Side-chain recognition between a nanobody and a RelE/ParE family toxin

The target is a type II toxin-antitoxin system RelE/ParE family toxin from Pseudorhizobium: MAPRPILFSRLARHDLMNIWEWVATTSGDARASLVLSAIERGIFRLKDYPYLGPAKPEIAADARMLVVQRWLVLYTASDADIRIVRVVDGALDQDIIEWTTDFP

The starting binder is a nanobody (VHH), numbered sequentially along its chain: QVQLVESGGGLVQPGGRLRLSCAASGFTSSILLIQWYRQSPGTERELVAAIWAFSGNTDYGDSVKGRFTISRDNAKTTVYLEMNSLKPEDTATYYCSAISFVPDYWGRGTQVTVSS

Computed backbone of the complex, before any changes:
Amino acid sequence: MAPRPILFSRLARHDLMNIWEWVATTSGDARASLVLSAIERGIFRLKDYPYLGPAKPEIAADARMLVVQRWLVLYTASDADIRIVRVVDGALDQDIIEWTTDFP
Amino acid sequence: QVQLVESGGGLVQPGGRLRLSCAASGFTSSILLIQWYRQSPGTERELVAAIWAFSGNTDYGDSVKGRFTISRDNAKTTVYLEMNSLKPEDTATYYCSAISFVPDYWGRGTQVTVSS
């Protein structure tokens, strides 16, 4: 039986790149790597606990949100996969978060 | 651009071992996740193992848990798949793949054949 893959939308990849660059510029590469490591550890938990993040239908019908430190991991979960849609700053107004289905 | 080159495949007897390598070049600092997949003729591609670039967390397909180990070197340019207790059903072309900040990348594959 194949494991449940974790997939990243194009916007989520861009989100992670921006987080890395922002932290690296303000606090150095080592700190940026630690932040990315924390986000990855949070996402990794979804392999075993796909519904850990509560449902957020106000964002999108299938949306779930996992909080990792200051970051919000917006995702969907199904028997087939875990889809990471966005990774955003928790201070961001949730009403302006753009939801996407654009996965590579 | 990232390039991935697999090596280390070959013919082994049941119960044998092999070590596959996936050498990455280019903008490897953009990599989030490196995965090994395998595919036999007439079957769908199967995820075998994954290693997360920043956390170092690893994951394995059920059929290989306890027998295969994914790891990477300290320079973070090469990922390894240590395959122990090999069985005929492990016969496949093995591919490494990288999820990056940019698009996904795939290697060309390396053949592993487990036969008496």
């Amino acid at each position: 039986m194949a494991p449940r893959p974790i997939l990243f939308s194009r916007l989520a990849r861009h989100d992670l790149m921006n987080i890395w660059e922002w932290v690296a510029t303000t606090s150095g590469d080592a700190r940026a790597s630690l932040v990315l490591s924390a986000i990855e550890r949070g996402i990794f938990r979804l392999k075993d606990y796909p519904y850990l993040g509560p449902a957020k239908p106000e964002i999108a019908a299938d949306a779930r949100m996992l909080v990792v430190q200051r970051w919000l991991v917006l995702y969907t979960a199904s028997d087939a996969d875990i889809r990471i849609v966005r990774v955003v700053d928790g201070a961001l107004d949730q009403d302006i978060i753009e939801w996407t289905t654009d996965f590579p | 651009q990232v390039q991935l080159v697999e090596s280390g495949g070959g013919l082994v007897q049941p119960g044998g071992r092999l070590r596959l390598s996936c050498a990455a070049s280019g903008f490897t600092s953009s990599i989030l996740l490196i995965q090994w997949y395998r595919q036999s003729p007439g079957t769908e591609r199967e995820l075998v193992a994954a290693i997360w670039a920043f956390s170092g967390n690893t994951d394995y397909g059920d059929s290989v848990k306890g027998r295969f180990t994914i790891s990477r070197d300290n320079a973070k340019t090469t990922v390894y798949l240590e395959m122990n207790s090999l069985k005929p059903e492990d016969t496949a072309t093995y591919y490494c793949s990288a999820i990056s900040f940019v698009p996904d990348y795939w290697g060309r594959g390396t053949q592993v054949t487990v036969s008496s």

All structures and binding changes described here are computed predictions, not experimental observations.

The first trial makes the edit D59F in CDR2 of the starting binder, which serves as the template, meaning the best design so far. In a word, the predicted result is worse, and by a wide margin. Binder D59 packs against target K47 and forms a salt bridge with it. Phenylalanine still touches K47 and also reaches target P3 and F44, but it carries no charge. The broader nonpolar contact apparently cannot repay the lost ion pair.

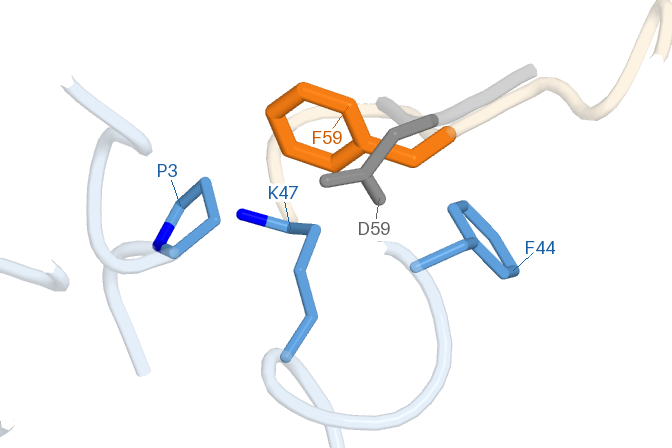
D59F beside target P3, F44 and K47, with the old side chain in gray, the new one in orange and target residues in blue. Only one of the repeated predictions is pictured each time, with dashes for its possible hydrogen bonds; the text follows the consensus of the predictions, so the two can differ.

Taken on its own, D59K appears to disfavor binding strongly in the model. The variant has no reliable bound pose, so its contacts cannot be read. A positive charge in place of the partner of target K47 would be expected to repel it, and both substitutions suggest that position 59 needs its acid.

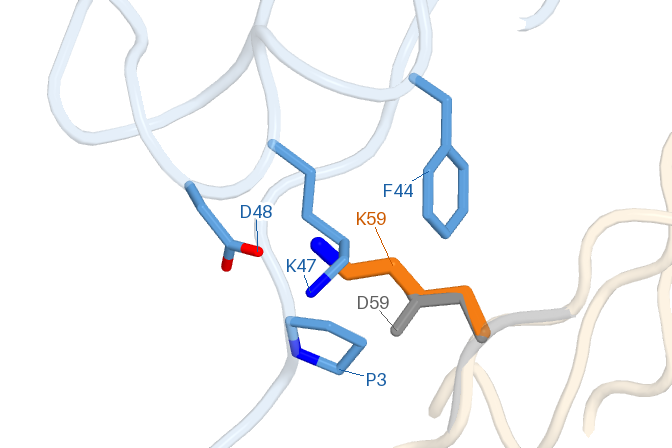
D59K, laid onto the template's pose, near target P3, F44, K47 and D48.

Following I99T, in CDR3, the binder is expected to hold the target about as tightly as the template does. Binder I99 packs against F8 on a target strand, whereas the smaller, more polar threonine only grazes F8 and R13. Elsewhere, binder framework residue D62 picks up target M1. The isoleucine's packing seems dispensable, but the edit brings no advantage and is not kept.

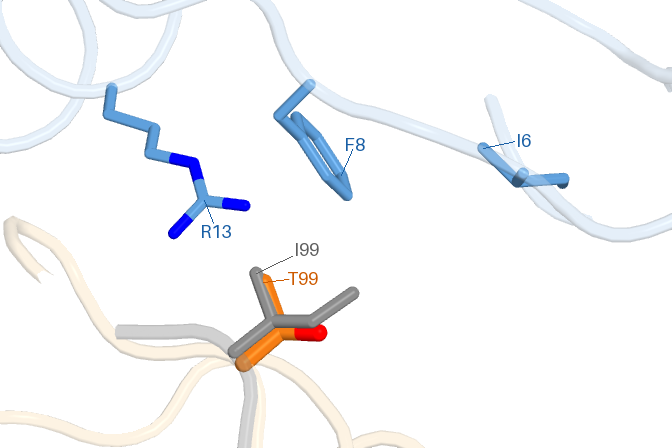
I99T with target I6, F8 and R13.

In the next trial, F54P sharply lowers predicted binding. Binder F54, in CDR2, lies against a helical surface formed by target W20, S33, L36, S37 and E40, and its backbone hydrogen-bonds to E40. With proline, no dependable pose emerges. Proline removes the aromatic ring and the backbone NH while constraining the loop, and any of these could matter.

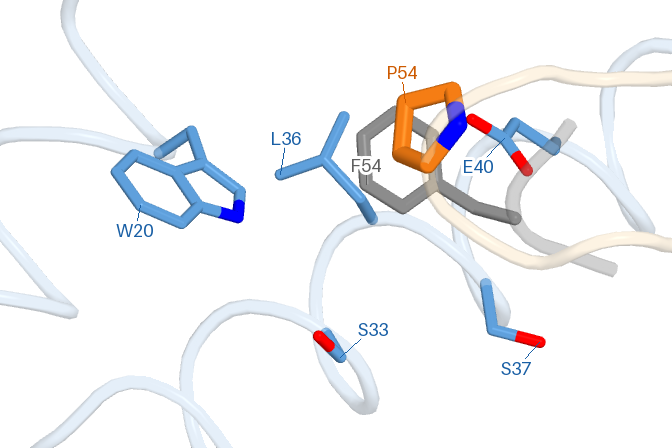
F54P with target W20, S33, L36, S37 and E40.

The F54T variant also engages the target far less strongly than the template in the model, again without a trustworthy pose. Threonine keeps an ordinary backbone NH but is too short to span the surface that phenylalanine covers. The likeliest cause common to both edits is therefore the missing ring.

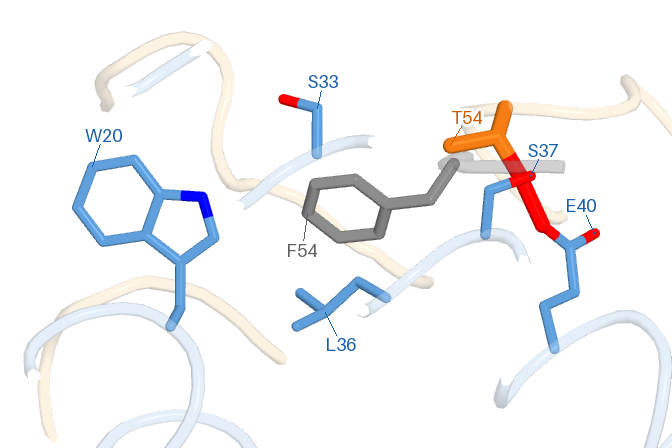
F54T with target W20, S33, L36, S37 and E40.

Against the template, the D104M variant loses on predicted affinity. Binder D104, in CDR3, forms a salt bridge with target R13, while the uncharged methionine finds no lasting partner on the target. Binder D62 again touches target M1, without rescuing the design. As at position 59, an acid facing a basic residue seems to contribute something that a greasy side chain cannot.

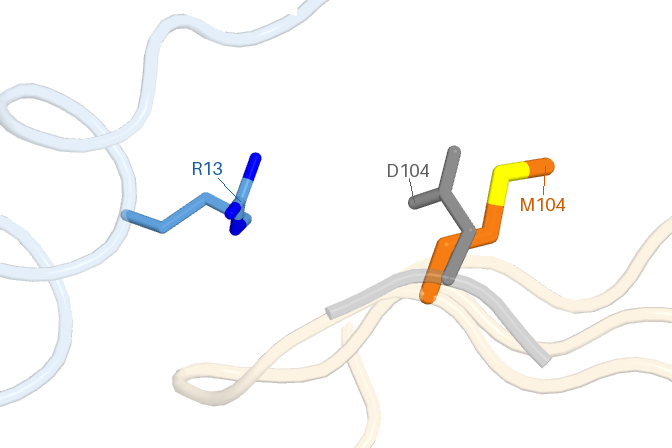
D104M with target R13.

Summed up briefly, S55Q in CDR2 is predicted to be much worse. Binder S55 packs on target S37 and makes a backbone hydrogen bond to E40. Glutamine keeps these, hydrogen-bonds to S37 and R41, and packs against E40 and R41. Other binder residues pay, however: F54 loses its packing on target E40, I99 leaves F8, and S100 loses its backbone bond to R13. The longer side chain probably makes room for itself by unseating its surroundings.

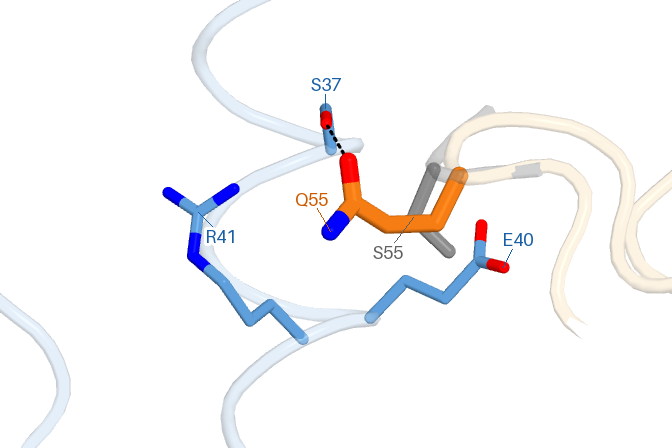
S55Q with target S37, E40 and R41.

Considered alone, S100D in CDR3 appears to weaken modelled binding. Binder S100 holds target R13 through a backbone hydrogen bond, whereas aspartate hardly meets R13 and forms no salt bridge. An acid near an arginine looks attractive, but this one evidently is not placed to pair with it.

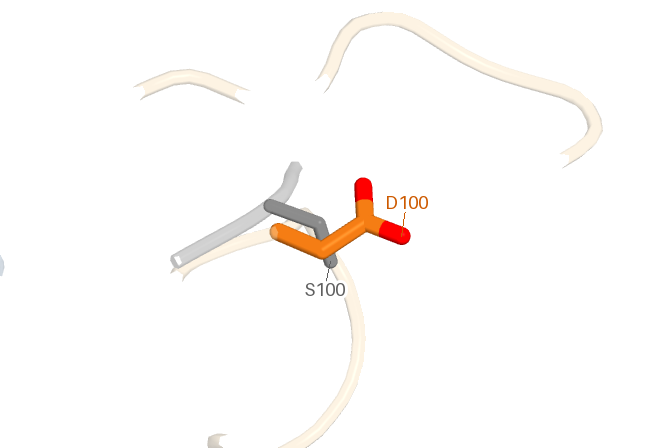
S100D, with no target residue close enough to be drawn.

After N57F, in CDR2, the binder is expected to grip the target less tightly than the template. Binder N57 packs against target F44. Phenylalanine retains that contact and extends to R41, and binder D62 touches target M1. These gains do not explain the decline, although a bulky nonpolar group may be a poor neighbor for the charged R41.

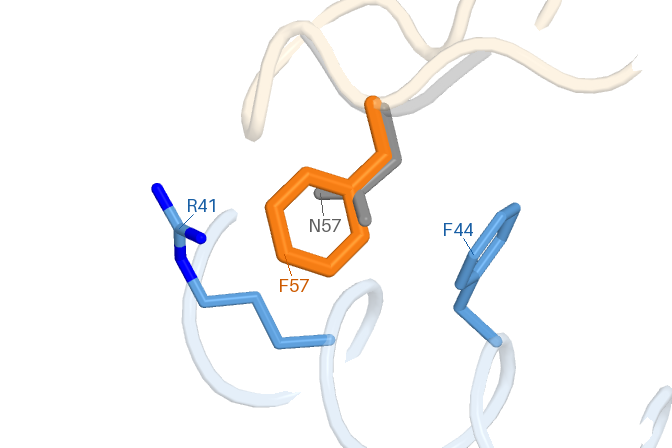
N57F with target R41 and F44.

Here S55E reduces predicted binding. Glutamate keeps the serine's contacts and adds a hydrogen bond to target S37, packing on E40 and R41, and a salt bridge with R41. Binder D62 also gains packing and a backbone bond with target M1. Yet binder F54 again loses its packing on target E40. The penalty is milder than with glutamine, perhaps because the ion pair partly offsets the crowding.

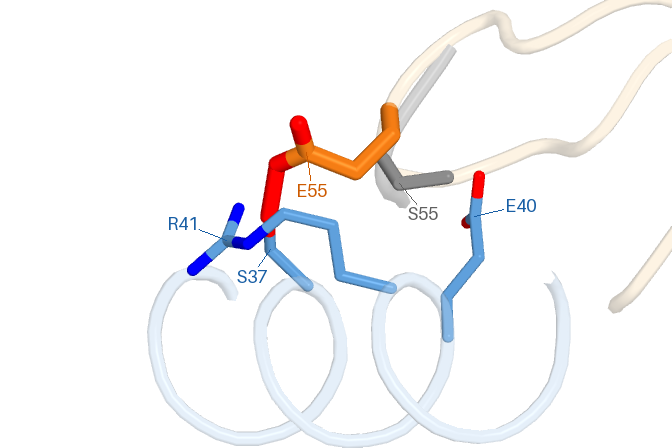
S55E with target S37, E40 and R41.

The T58K variant engages the target about as strongly as the template in the calculation. Threonine and lysine at this CDR2 position both merely brush target F44, so the added length and charge have little to act on. The contact between binder D62 and target M1 recurs, but it has now accompanied both neutral and weaker variants and seems a poor guide. The template is unchanged.

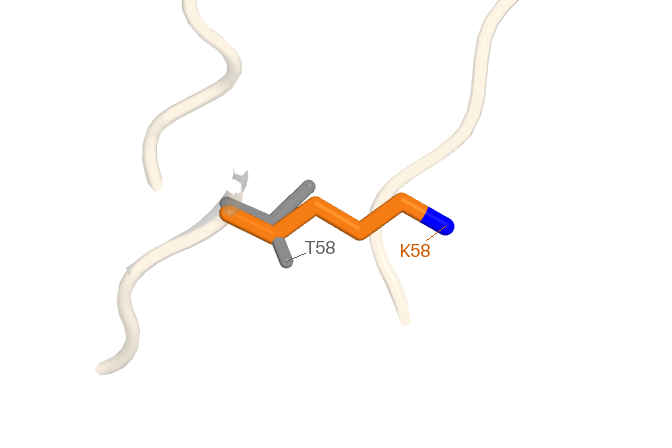
T58K, with no target residue close enough to be drawn.

Against the template, the A53H variant wins on predicted affinity. This CDR2 position makes only glancing contact with target E40, whether it holds alanine or histidine, so the contacts do not account for the gain. Histidine might help shape the loop between binder W52 and F54, but that is conjecture. The A53H design becomes the template.

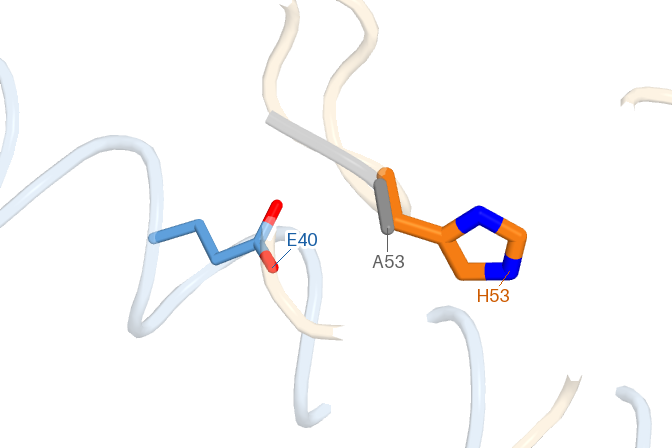
A53H with target E40.

The one-word prediction for N57D is better. Aspartate packs against target F44 just as asparagine does, and binder H53 gains a backbone hydrogen bond to target E40. The edit preserves size while adding negative charge near target R41. No salt bridge appears, so the benefit may come from longer-range attraction or a better seated loop. N57D joins A53H in the template.

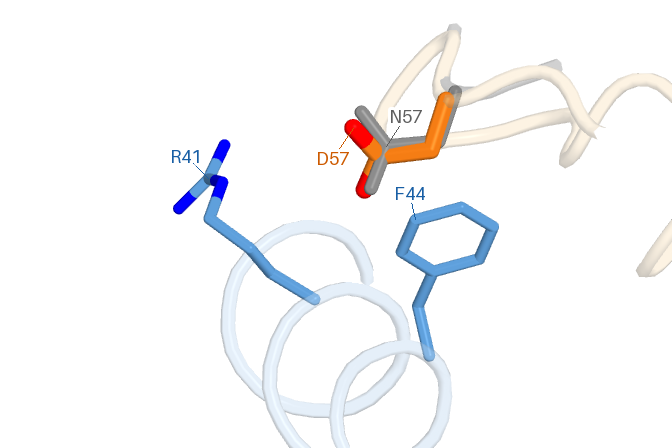
N57D with target R41 and F44.

By itself, V102P in CDR3 appears to disfavor binding in the model. Proline preserves the valine's backbone hydrogen bond to target R13 and adds packing against H14, so no lost contact explains the result. Its ring restricts the backbone, possibly to a shape that suits the rest of the loop less well.

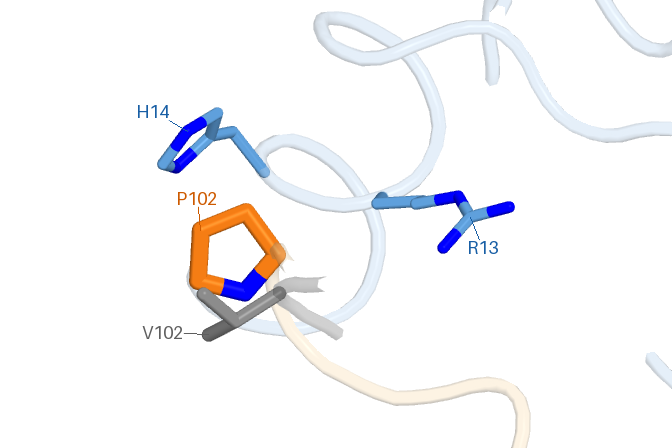
V102P with target R13 and H14.

Following S55N, the binder is predicted to bind far less tightly than the template. Binder S55 now packs on target S37 and R41; asparagine trades the R41 contact for E40 and keeps the backbone bond to E40. Binder D57 gains a salt bridge with R41, but backbone hydrogen bonds from binder H53 to target E40 and from binder F54 to target S37 disappear. Each larger residue tried at position 55 disturbs F54, which suggests that serine's value lies in being small.

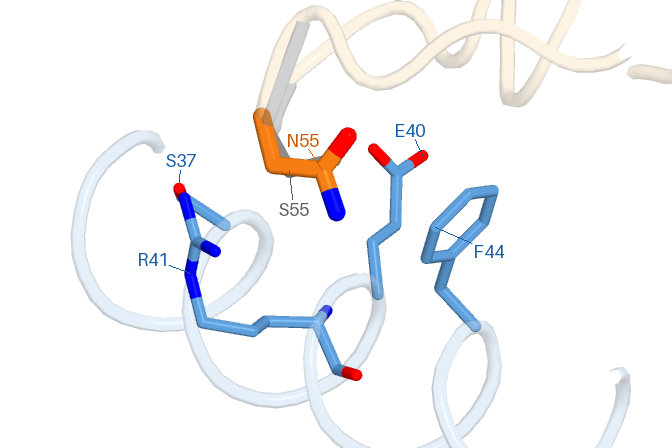
S55N with target S37, E40, R41 and F44.

In the following trial, F54Y raises predicted binding. Tyrosine keeps the ring's packing on target W20, S33, L36, S37 and E40, along with the backbone bonds to S37 and E40. Its hydroxyl has no identified hydrogen-bond partner, but new packing appears nearby: binder S29 and L32, in CDR1, meet target W20 and F8 respectively, and binder S55 meets E40. The gain plausibly reflects a snugger overall fit around a preserved aromatic anchor. F54Y is carried into the template.

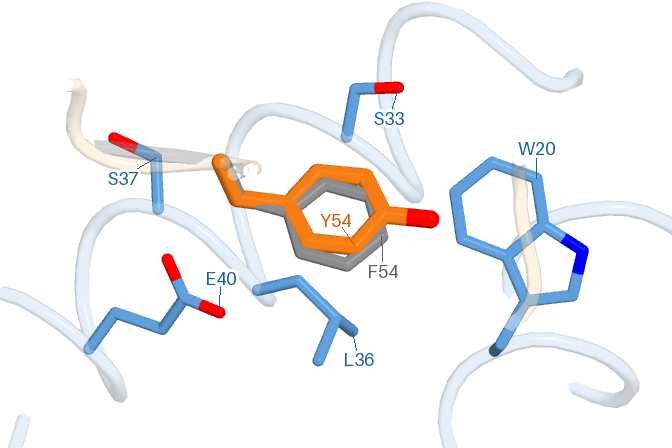
F54Y with target W20, S33, L36, S37 and E40.

The D57V variant engages the target less strongly than the template in the model. Valine keeps the packing on target F44 and adds R41, while binder S55 gains a hydrogen bond to E40 and binder D59 reaches F44. However, binder S29 leaves target W20, and the backbone bonds from binder H53 to E40 and binder Y54 to S37 are lost. Together with N57F, this suggests that position 57 prefers a compact polar residue, ideally acidic, despite its aromatic neighbor.

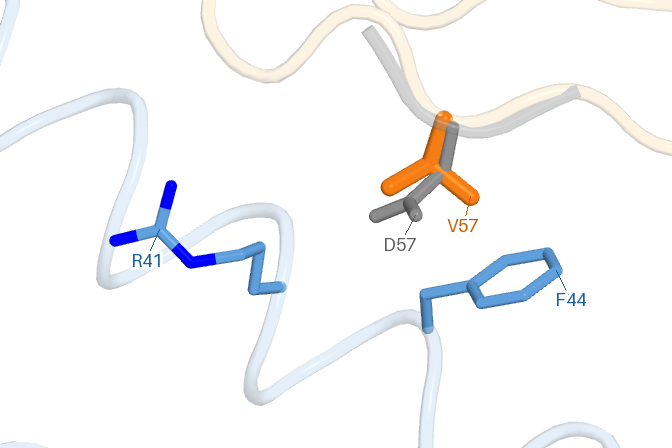
D57V with target R41 and F44.

Tried against the updated template, S100D loses on predicted affinity. This time aspartate retains the serine's backbone hydrogen bond to target R13, so losing that bond cannot be the whole explanation for the earlier result. The contacts leave the cause open. One possibility that fits both trials is that the extra charge is unwelcome when it gains no salt bridge.

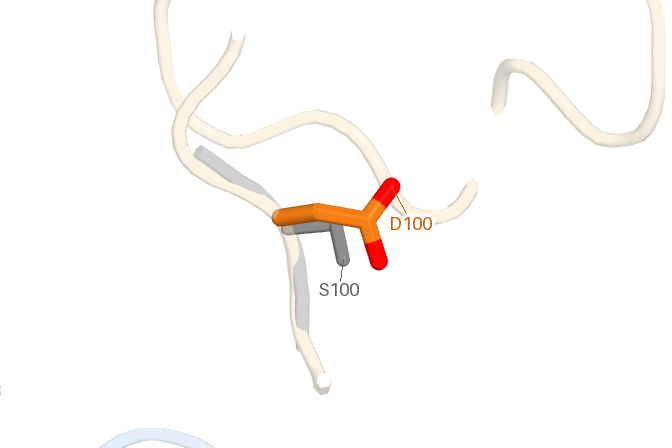
S100D in the updated template, with no target residue close enough to be drawn.

The best design overall carries A53H, F54Y and N57D, all in CDR2. It has a confidently modelled interface and is predicted to bind far better than the starting nanobody.

Its sequence is: QVQLVESGGGLVQPGGRLRLSCAASGFTSSILLIQWYRQSPGTERELVAAIWHYSGDTDYGDSVKGRFTISRDNAKTTVYLEMNSLKPEDTATYYCSAISFVPDYWGRGTQVTVSS

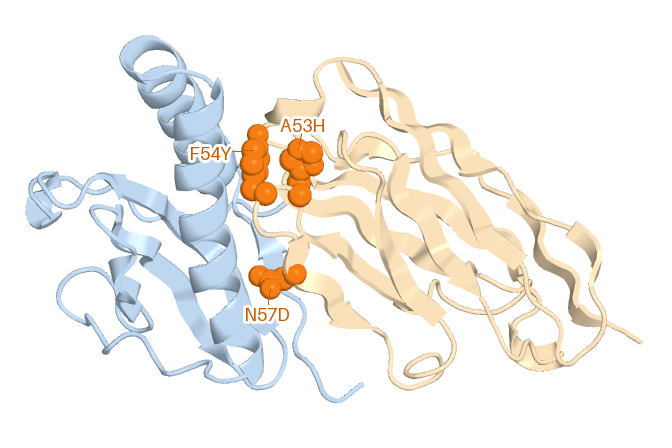
The final complex, with the target in pale blue, the binder in pale orange and the side chains changed by A53H, F54Y and N57D as orange spheres.

The predictions favor a binder that lays an aromatic ring, preferably tyrosine, from position 54 across target W20, S33, L36, S37 and E40, with the surrounding backbone hydrogen-bonded to S37 and E40. They favor histidine over alanine at 53, a small serine at 55 and aspartate at 57. Binder W52 covers target I6, F8, E40, I43 and F44, and binder F101 covers L16, M17 and W20, although neither is tested by an edit.

The predictions also favor acids at binder positions 59 and 104, paired with target K47 and R13, and retention of S100 and V102, whose backbones hold R13. Positions 58 and 99 tolerate the substitutions tried. The changes to avoid are removing the ring at 54, enlarging 55, making 57 hydrophobic, neutralizing or reversing the paired acids, and placing aspartate at 100 or proline at 102. On this target, added contacts are a poor predicted bargain when they come at the expense of an ion pair or the seating of CDR2.